The target is a DUF4352 domain-containing protein from Micromonospora, possibly a single domain of it. Its site combines hydrophobic strand residues with neighboring loops rich in polar and charged side chains. The binder is a 123-residue nanobody, numbered sequentially rather than by an antibody scheme. Every structure and change in binding described here is predicted, not measured.

Target sequence: MLKKLALIAVTAAFLAGCGSTPDGGTAAQPEGKTDLSASRVKDYASLVELRAESTAVVRGTVESSTKDKLNNLPVTISKVRVQKVLWGKVPSDVLAVQQVGDETMKLHDTGAILGKDREYVLFVKPFQLAPGKDTGRWLITGDQGTFARSSDGATFEFAGAGNPPELPRTLRTTVVESGALLN

Starting nanobody: QVQLVESGGGLAQAGGSLRLSCAASGRIPSTYIAAWFRQPPGKEREFVAAGTWSGGSTYYADSVKGRFTISRDNAKNTVYLQMNSLKPEDTAVYYCAAFSARTFSGSKKDNYWGQGTQVTVSS

In silico complex, binder last:
Amino acid sequence: MLKKLALIAVTAAFLAGCGSTPDGGTAAQPEGKTDLSASRVKDYASLVELRAESTAVVRGTVESSTKDKLNNLPVTISKVRVQKVLWGKVPSDVLAVQQVGDETMKLHDTGAILGKDREYVLFVKPFQLAPGKDTGRWLITGDQGTFARSSDGATFEFAGAGNPPELPRTLRTTVVESGALLN
Amino acid sequence: QVQLVESGGGLAQAGGSLRLSCAASGRIPSTYIAAWFRQPPGKEREFVAAGTWSGGSTYYADSVKGRFTISRDNAKNTVYLQMNSLKPEDTAVYYCAAFSARTFSGSKKDNYWGQGTQVTVSS
């Protein structure tokens, strides 16, 4: 499926404090005669905005996960082995990624909890209890920065929250590995 | 710019009911989680209930399951917490929050929080 695409500002508004939440809707669908050049610029702009809210973008594989609680709210901590840093910097080749929930907390339209032995492209930022108070854990930016590698390995498929029209549903693995994804 | 405002707190007898409201002053993305937290006297803030801002799925802390119900009125952009069979242990300041689903951090930058409303349950 190819379509996509919606407004960049959607990503900024998810994180609060970055500006207004745009209507994700344009009344017009980008069907029929879509300028290929304009479509690609739109997709990249959406990812660039998501990146701007992130500290790093990584490609990595989940080795294991554990359960924990934050204010009695269940969380899952996924141990992600970083195979490549696509943008930004991380302090280690293993990241502890925290997500609200576990198998008993079923919330519709939320991002997928990362699966053991699955490979992802992740847009992440540090989890801090307060400014400058790092926990050593990481969060997926806007709960939308998750793309899971397809079974044939040719693509990474959107696995974040909702169905945001501004973000691409599919990233080609060749684009991810070339470094062109986030310029 | 978006504010969450709680209302409906007050004094109740054990076994009674209260309904809390959390009204949003602006647009919150439909994929956000609406959640209720509470802070009992002298204790840390604790999770109570959550549901998607769009409505549909819900999750409850064990201590309130079966007694409390989270719901949403889309027309009023408001999330509710119906609290039945109240116990003195439910005495707390109740906070409404909205956050991007899997990414709760407690930060004002990443989450919206209300100011809190006091609930007091006498025995």
């Amino acid at each position: 499926m190819l379509k996509k695409l919606a407004l960049i500002a959607v990503t900024a508004a998810f994180l609060a404090g970055c500006g207004s939440t745009p209507d994700g809707g344009t009344a017009a669908q980008p069907e029929g005669k879509t300028d290929l050049s304009a479509s690609r610029v739109k997709d990249y702009a959406s990812l660039v905005e998501l990146r701007a809210e992130s500290t790093a973008v990584v490609r990595g594989t989940v080795e294991s996960s554990t359960k924990d609680k934050l204010n009695n709210l269940p969380v899952t901590i996924s141990k992600v082995r970083v195979q490549k840093v696509l943008w930004g910097k991380v302090p280690s080749d293993v990241l502890a990624v925290q997500q609200v929930g576990d198998e008993t907390m079923k919330l519709h339209d939320t991002g997928a909890i990362l699966g053991k032995d699955r490979e992802y492209v992740l847009f992440v930022k540090p989890f801090q209890l307060a400014p400058g108070k790092d926990t050593g854990r990481w969060l997926i930016t806007g709960d939308q920065g998750t793309f899971a590698r397809s079974s044939d390995g040719a693509t990474f498929e959107f696995a974040g929250a909702g169905n945001p029209p501004e973000l691409p549903r599919t990233l080609r693995t060749t684009v991810v590995e070339s470094g062109a994804l986030l310029n | 710019q978006v504010q969450l405002v709680e209302s409906g707190g007050g004094l109740a007898q054990a076994g009674g009911s209260l309904r809390l409201s959390c009204a949003a002053s602006g647009r919150i993305p439909s994929t956000y989680i609406a959640a209720w937290f509470r802070q009992p006297p002298g204790k840390e803030r604790e999770f109570v209930a959550a549901g998607t801002w769009s409505g549909g799925s819900t999750y409850y802390a064990d201590s309130v399951k079966g007694r409390f119900t989270i719901s949403r009125d889309n027309a009023k952009n408001t999330v509710y917490l119906q609290m039945n069979s109240l116990k003195p242990e439910d005495t707390a300041v109740y906070y409404c929050a909205a956050f991007s689903a899997r990414t709760f951090s407690g930060s004002k930058k990443d989450n919206y929080w209300g100011q809190g409303t006091q609930v007091t349950v006498s025995s």

Each variant is compared with the parent sequence, the best design up to that point.

The binder bearing S105E is predicted to engage the target less tightly than the parent sequence does. Ser105, in CDR3, rests against target Phe127. Glutamate instead pairs with target Lys125 and contacts Leu139 as the pose shifts. Lys125 already partners the binder's Asp110, so another carboxylate may add little.

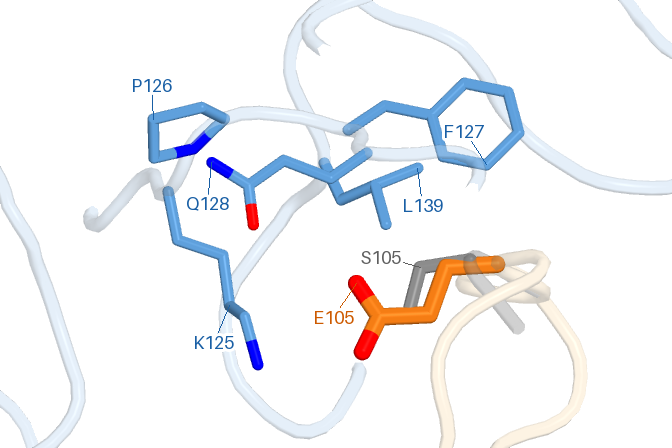
S105E near target Lys125, Phe127 and Leu139, with the old side chain gray, the new one orange and target residues blue. Each close-up shows one of several predicted models, with close polar atoms joined by dashes; the text follows the consensus of the predictions, so the two can differ.

For the Y32I variant, the prediction is weaker binding. Tyr32, in CDR1, has no steady contact, whereas isoleucine reaches target Val41. The pose moves, adding contacts through the binder's Phe99 and Lys109 but breaking Ser100's hydrogen bond to the backbone of target Gly142. That trade may be unfavorable.

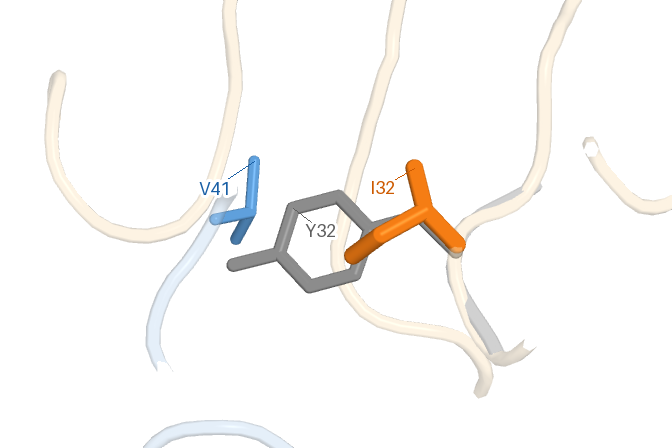
Y32I beside target Val41.

The F104I variant is expected to bind the target worse. Phe104, in CDR3, lies against target Leu70 and Leu73. In a shifted pose, isoleucine keeps Leu73 and gains Val100 but loses Leu70. The broad aromatic ring probably covers this hydrophobic patch better than a shorter, branched side chain.

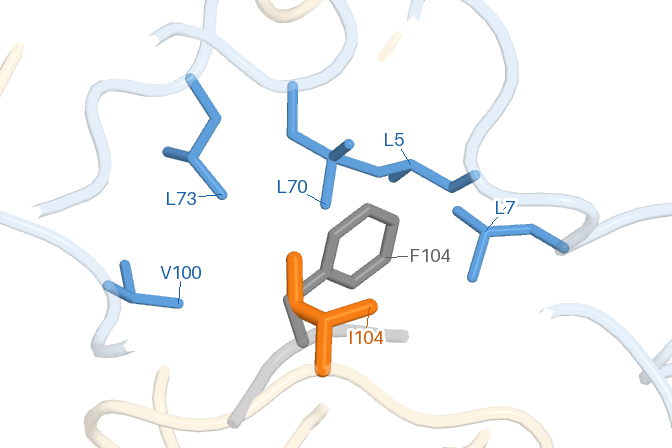
F104I with target Leu70, Leu73 and Val100.

Variant D110G is predicted to be strongly affinity-lowering. Asp110, in CDR3, forms a salt bridge with target Lys125, and with glycine no reliable complex emerges. Losing the charge pair is a likely cause, though glycine may also loosen the loop.

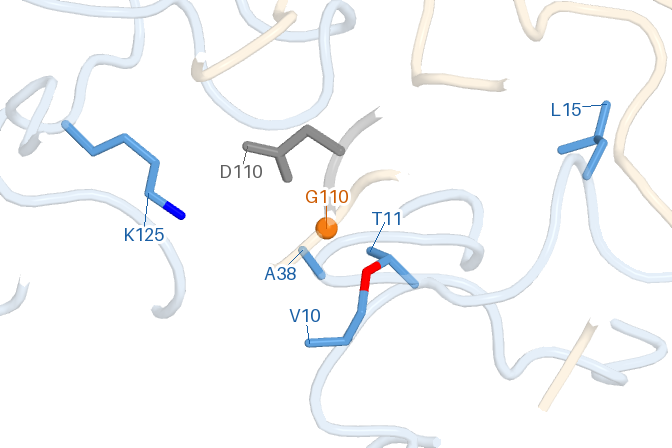
D110G near target Lys125.

The binder bearing F104S+Y112W is modelled as engaging the target far less tightly, with no dependable pose. Serine removes the ring that covers target Leu70 and Leu73, while tryptophan enlarges a CDR3 residue with no steady contact. Lost hydrophobic packing would fit the F104I result, but the two mutations cannot be separated.

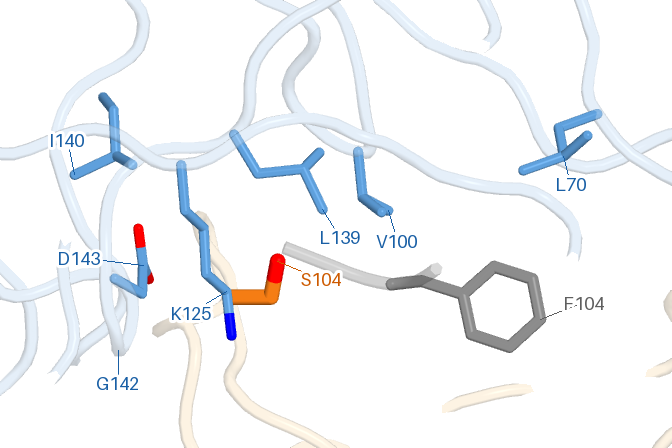
F104S with target Leu70, Val100 and Leu139.

For P29F+R102V, the prediction is much weaker binding, and the binder's placement is uncertain. Pro29, in CDR1, makes no steady contact. Arg102, in CDR3, lies along target Gln99, Thr110, Ile113 and Asp143, and hydrogen-bonds to Thr110 and the backbone of Val100 and Gly111. Valine has no side-chain donors, although replacing the rigid proline could also matter.

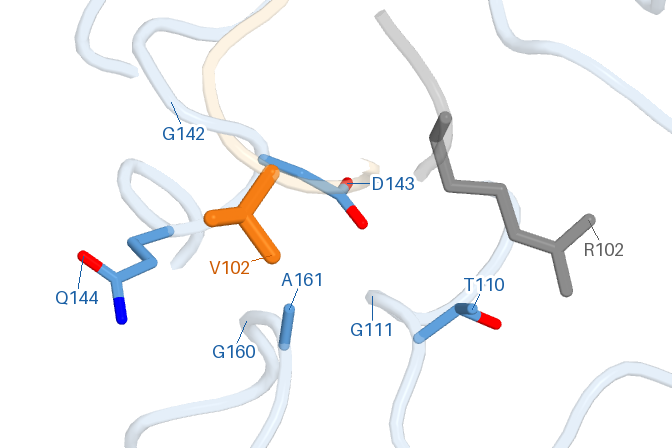
R102V near target Thr110, Gly111 and Asp143.

The S57R variant is expected to bind far worse. Ser57, in CDR2, sits against target Leu107 and hydrogen-bonds to the backbone of His108. Arginine yields no trustworthy pose, plausibly because it is too long for such a close approach.

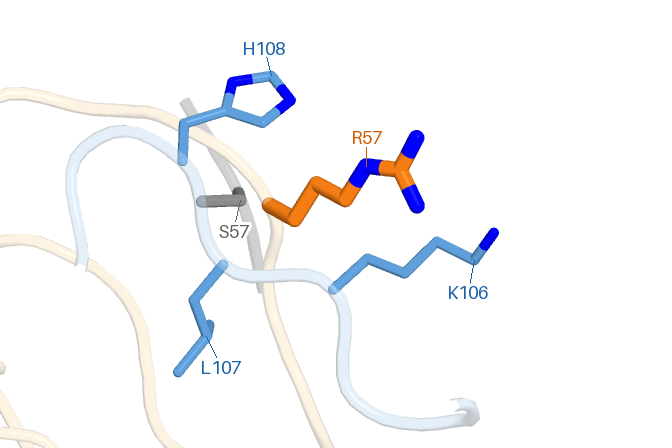
S57R with target Lys106, Leu107 and His108.

Variant N111D is predicted to be affinity-enhancing. Neither asparagine nor aspartate at this CDR3 position touches the target steadily, so direct contacts do not explain the gain, though the pose does shift. N111D is carried forward in the parent sequence.

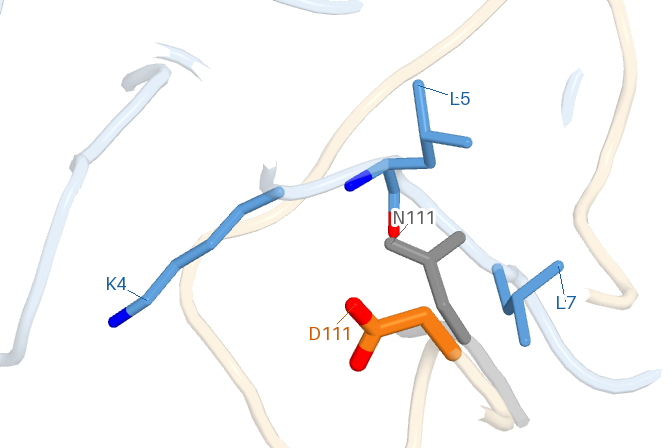
N111D with target Lys4, Leu5 and Leu7.

The binder bearing Y59Q+S105G is predicted to engage the target far less tightly than this new parent, and no convincing complex forms. Tyr59, in CDR2, covers target Pro74 and Met105, while Ser105 now only grazes Leu139. Giving up the aromatic ring seems the larger change, but added flexibility from glycine may contribute.

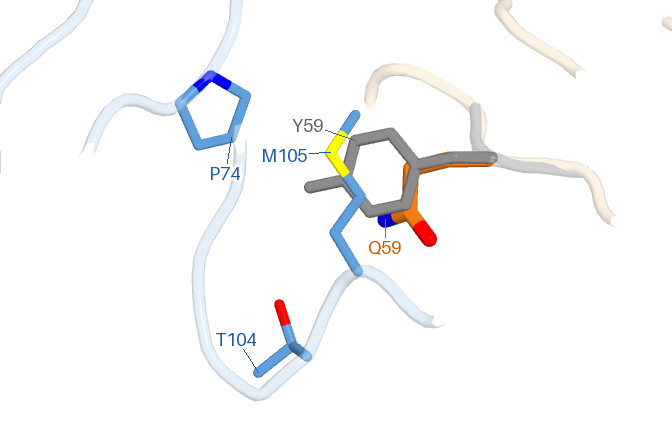
Y59Q with target Pro74, Thr104 and Met105.

For R102L+T103I, the prediction is much poorer binding, without a reliable pose. Leucine cannot supply Arg102's side-chain hydrogen bonds, and isoleucine removes the hydroxyl of Thr103, which contacts target Ile140 and Asp143. This stretch of CDR3 may need polar groups, though neither mutation is tested alone.

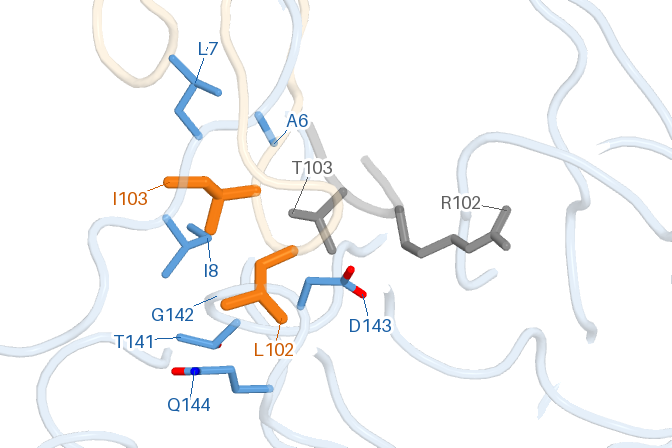
R102L+T103I near target Thr141, Gly142 and Asp143.

The S54V+F104H variant is expected to bind far worse, and its placement is unresolved. In the parent, Ser54 of CDR2 hydrogen-bonds to target Asp109, and Phe104 covers Leu70, Leu73 and Val100. Valine cannot make that bond, and histidine brings polarity to a hydrophobic patch. Either could be responsible.

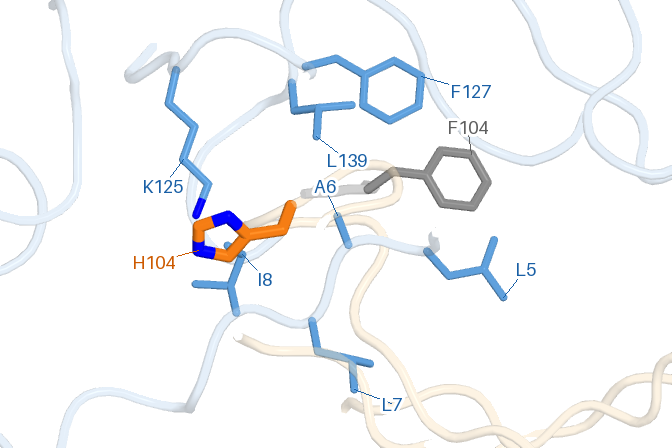
F104H with target Lys125, Phe127 and Leu139.

Variant S105H is predicted to be roughly affinity-preserving. Histidine makes fuller contact with target Leu139 than serine does. As the pose adjusts, the binder's Phe47 gains target Asn72, while Arg102 loses its packing against Thr110. These changes may offset each other, and the parent keeps serine.

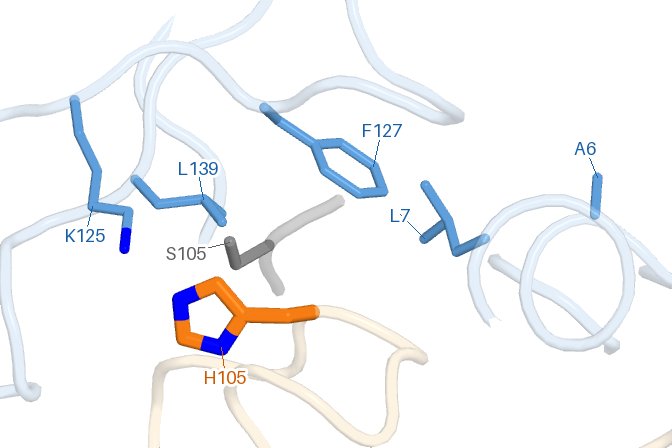
S105H with target Lys125, Phe127 and Leu139.

The binder bearing G106A is modelled as engaging the target less tightly. Neither residue has a steady contact, and the shifted pose even adds one between Phe47 and target Asn72. The contacts leave the loss unexplained; CDR3 may need glycine's backbone freedom here.

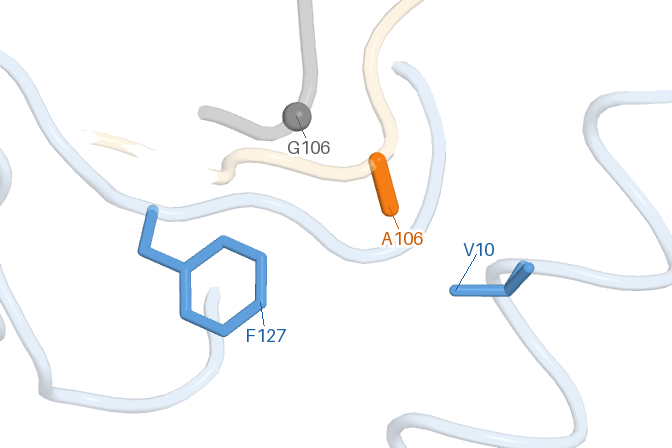
G106A with target Val10 and Phe127.

For the R102N variant, the prediction is much stronger binding. Asparagine gives up arginine's reach to target Thr110, Gly111 and Ile113, instead hydrogen-bonding to Gln99 and the backbone of Gly142 while resting on Ile140. The binder resettles: Ile33, Phe47 and Tyr59 gain target Val100, Asn72 and Thr104 respectively, though Ala101 leaves Thr110. A compact amide probably allows a better overall fit while retaining the hydrogen bonding that valine and leucine lack. R102N joins the parent sequence.

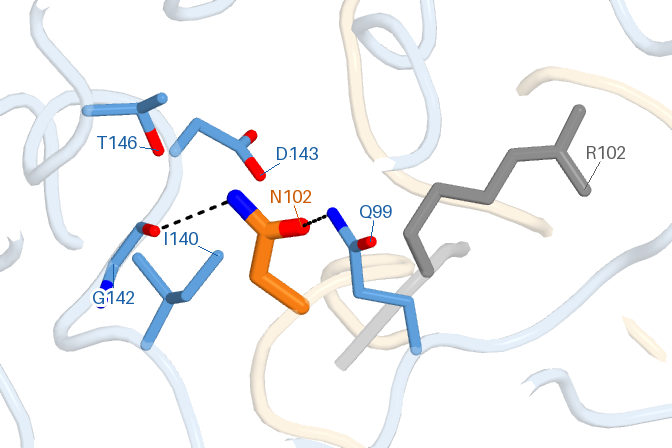
R102N with target Gln99, Ile140 and Gly142.

The I33W+Y59V variant is expected to bind the target worse. At CDR1 position 33, tryptophan keeps target Leu107 but exchanges Val100 for Met105. Valine at 59 retains Met105 but loses tyrosine's contacts with Pro74 and Thr104. Hydrophobic coverage appears to shrink, though the cost cannot be assigned to either mutation.

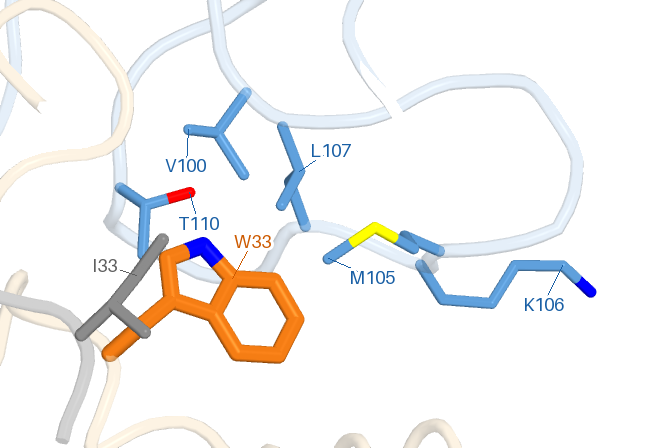
I33W with target Val100, Met105 and Leu107.

Variant T31S+G56S is predicted to be affinity-enhancing. In CDR1, Ser31 keeps threonine's hydrogen bond to target Asp143 but sheds contacts with Asp109 and Ala161. In CDR2, Ser56 hydrogen-bonds to Asp109, where glycine had no steady contact. The pose shifts, bringing the binder's Gln1 against target Arg40 and giving Tyr32 a hydrogen bond to the backbone of Lys42. Small hydroxyls plausibly suit these acidic loops, and both mutations are carried forward.

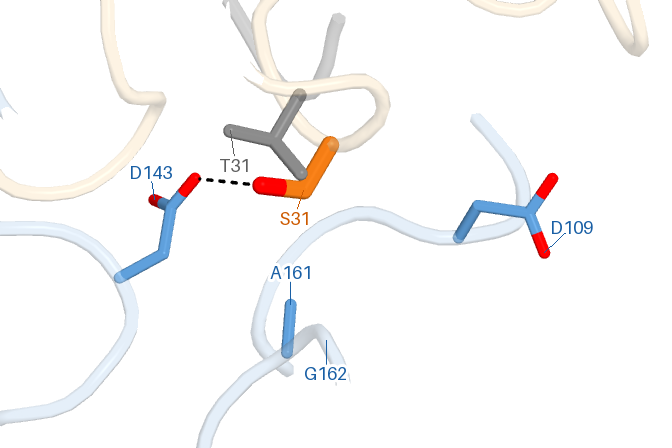
T31S with target Asp109, Asp143 and Ala161.

The binder bearing S56A is predicted to engage the target about as tightly as the parent sequence does. Alanine loses the bond to target Asp109 and only brushes it and His108. The new Gln1 and Tyr32 contacts also disappear, while Ile33 gains target Thr110. The Ser56 hydrogen bond therefore looks dispensable and is unlikely to explain the preceding gain alone. The parent keeps serine.

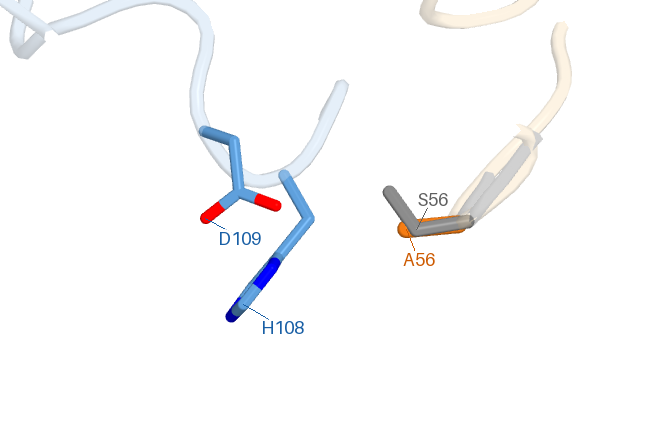
S56A beside target His108 and Asp109.

The best design carries T31S+G56S+R102N+N111D. It is predicted to bind far better than the starting nanobody, with a confidently modelled interface.

Final nanobody: QVQLVESGGGLAQAGGSLRLSCAASGRIPSSYIAAWFRQPPGKEREFVAAGTWSGSSTYYADSVKGRFTISRDNAKNTVYLQMNSLKPEDTAVYYCAAFSANTFSGSKKDDYWGQGTQVTVSS

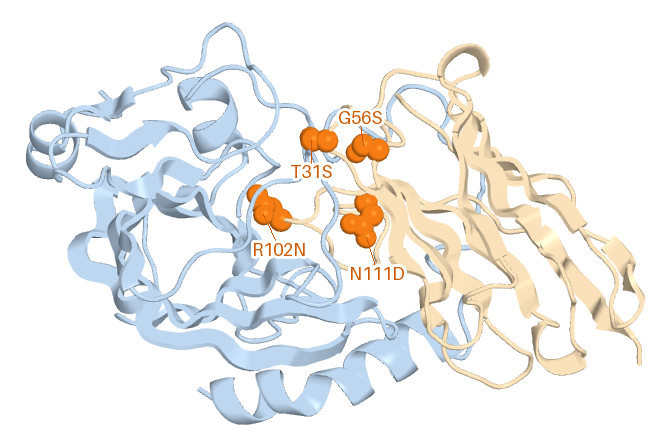
The final complex, with the target pale blue, the binder pale orange and side chains that differ from the start as orange spheres.

Against this target, the predictions favor hydrophobic coverage bordered by compact polar groups. The binder's Phe104 and Phe99 cover the patch formed by target Leu70, Leu73 and Val100, and Ile33 bridges Val100 and Leu107. Tyr59 lies over target Pro74 and Met105, while framework residues Phe37, Arg45 and Phe47 hold the Asn71 loop. These contacts are best preserved, although only some have been probed.

Among the polar positions, the predictions favor asparagine at binder position 102, facing target Gln99 and the backbone from Ile140 to Gly142, and aspartate at 110, paired with target Lys125. They also favor a small side chain at 57, serine at 31 together with serine or alanine at 56, and, for reasons the contacts do not reveal, Gly106 and Asp111. Position 105 accepts serine or histidine.

The changes to avoid are glycine at 110, arginine at 57, glutamate at 105, isoleucine at 32 and smaller or more polar replacements for Phe104. Aliphatic residues at 102 and loss of the ring at 59 also look unfavorable, though that evidence comes only from paired mutations. An added contact does not by itself improve predicted binding, because the rest of the interface often moves with it.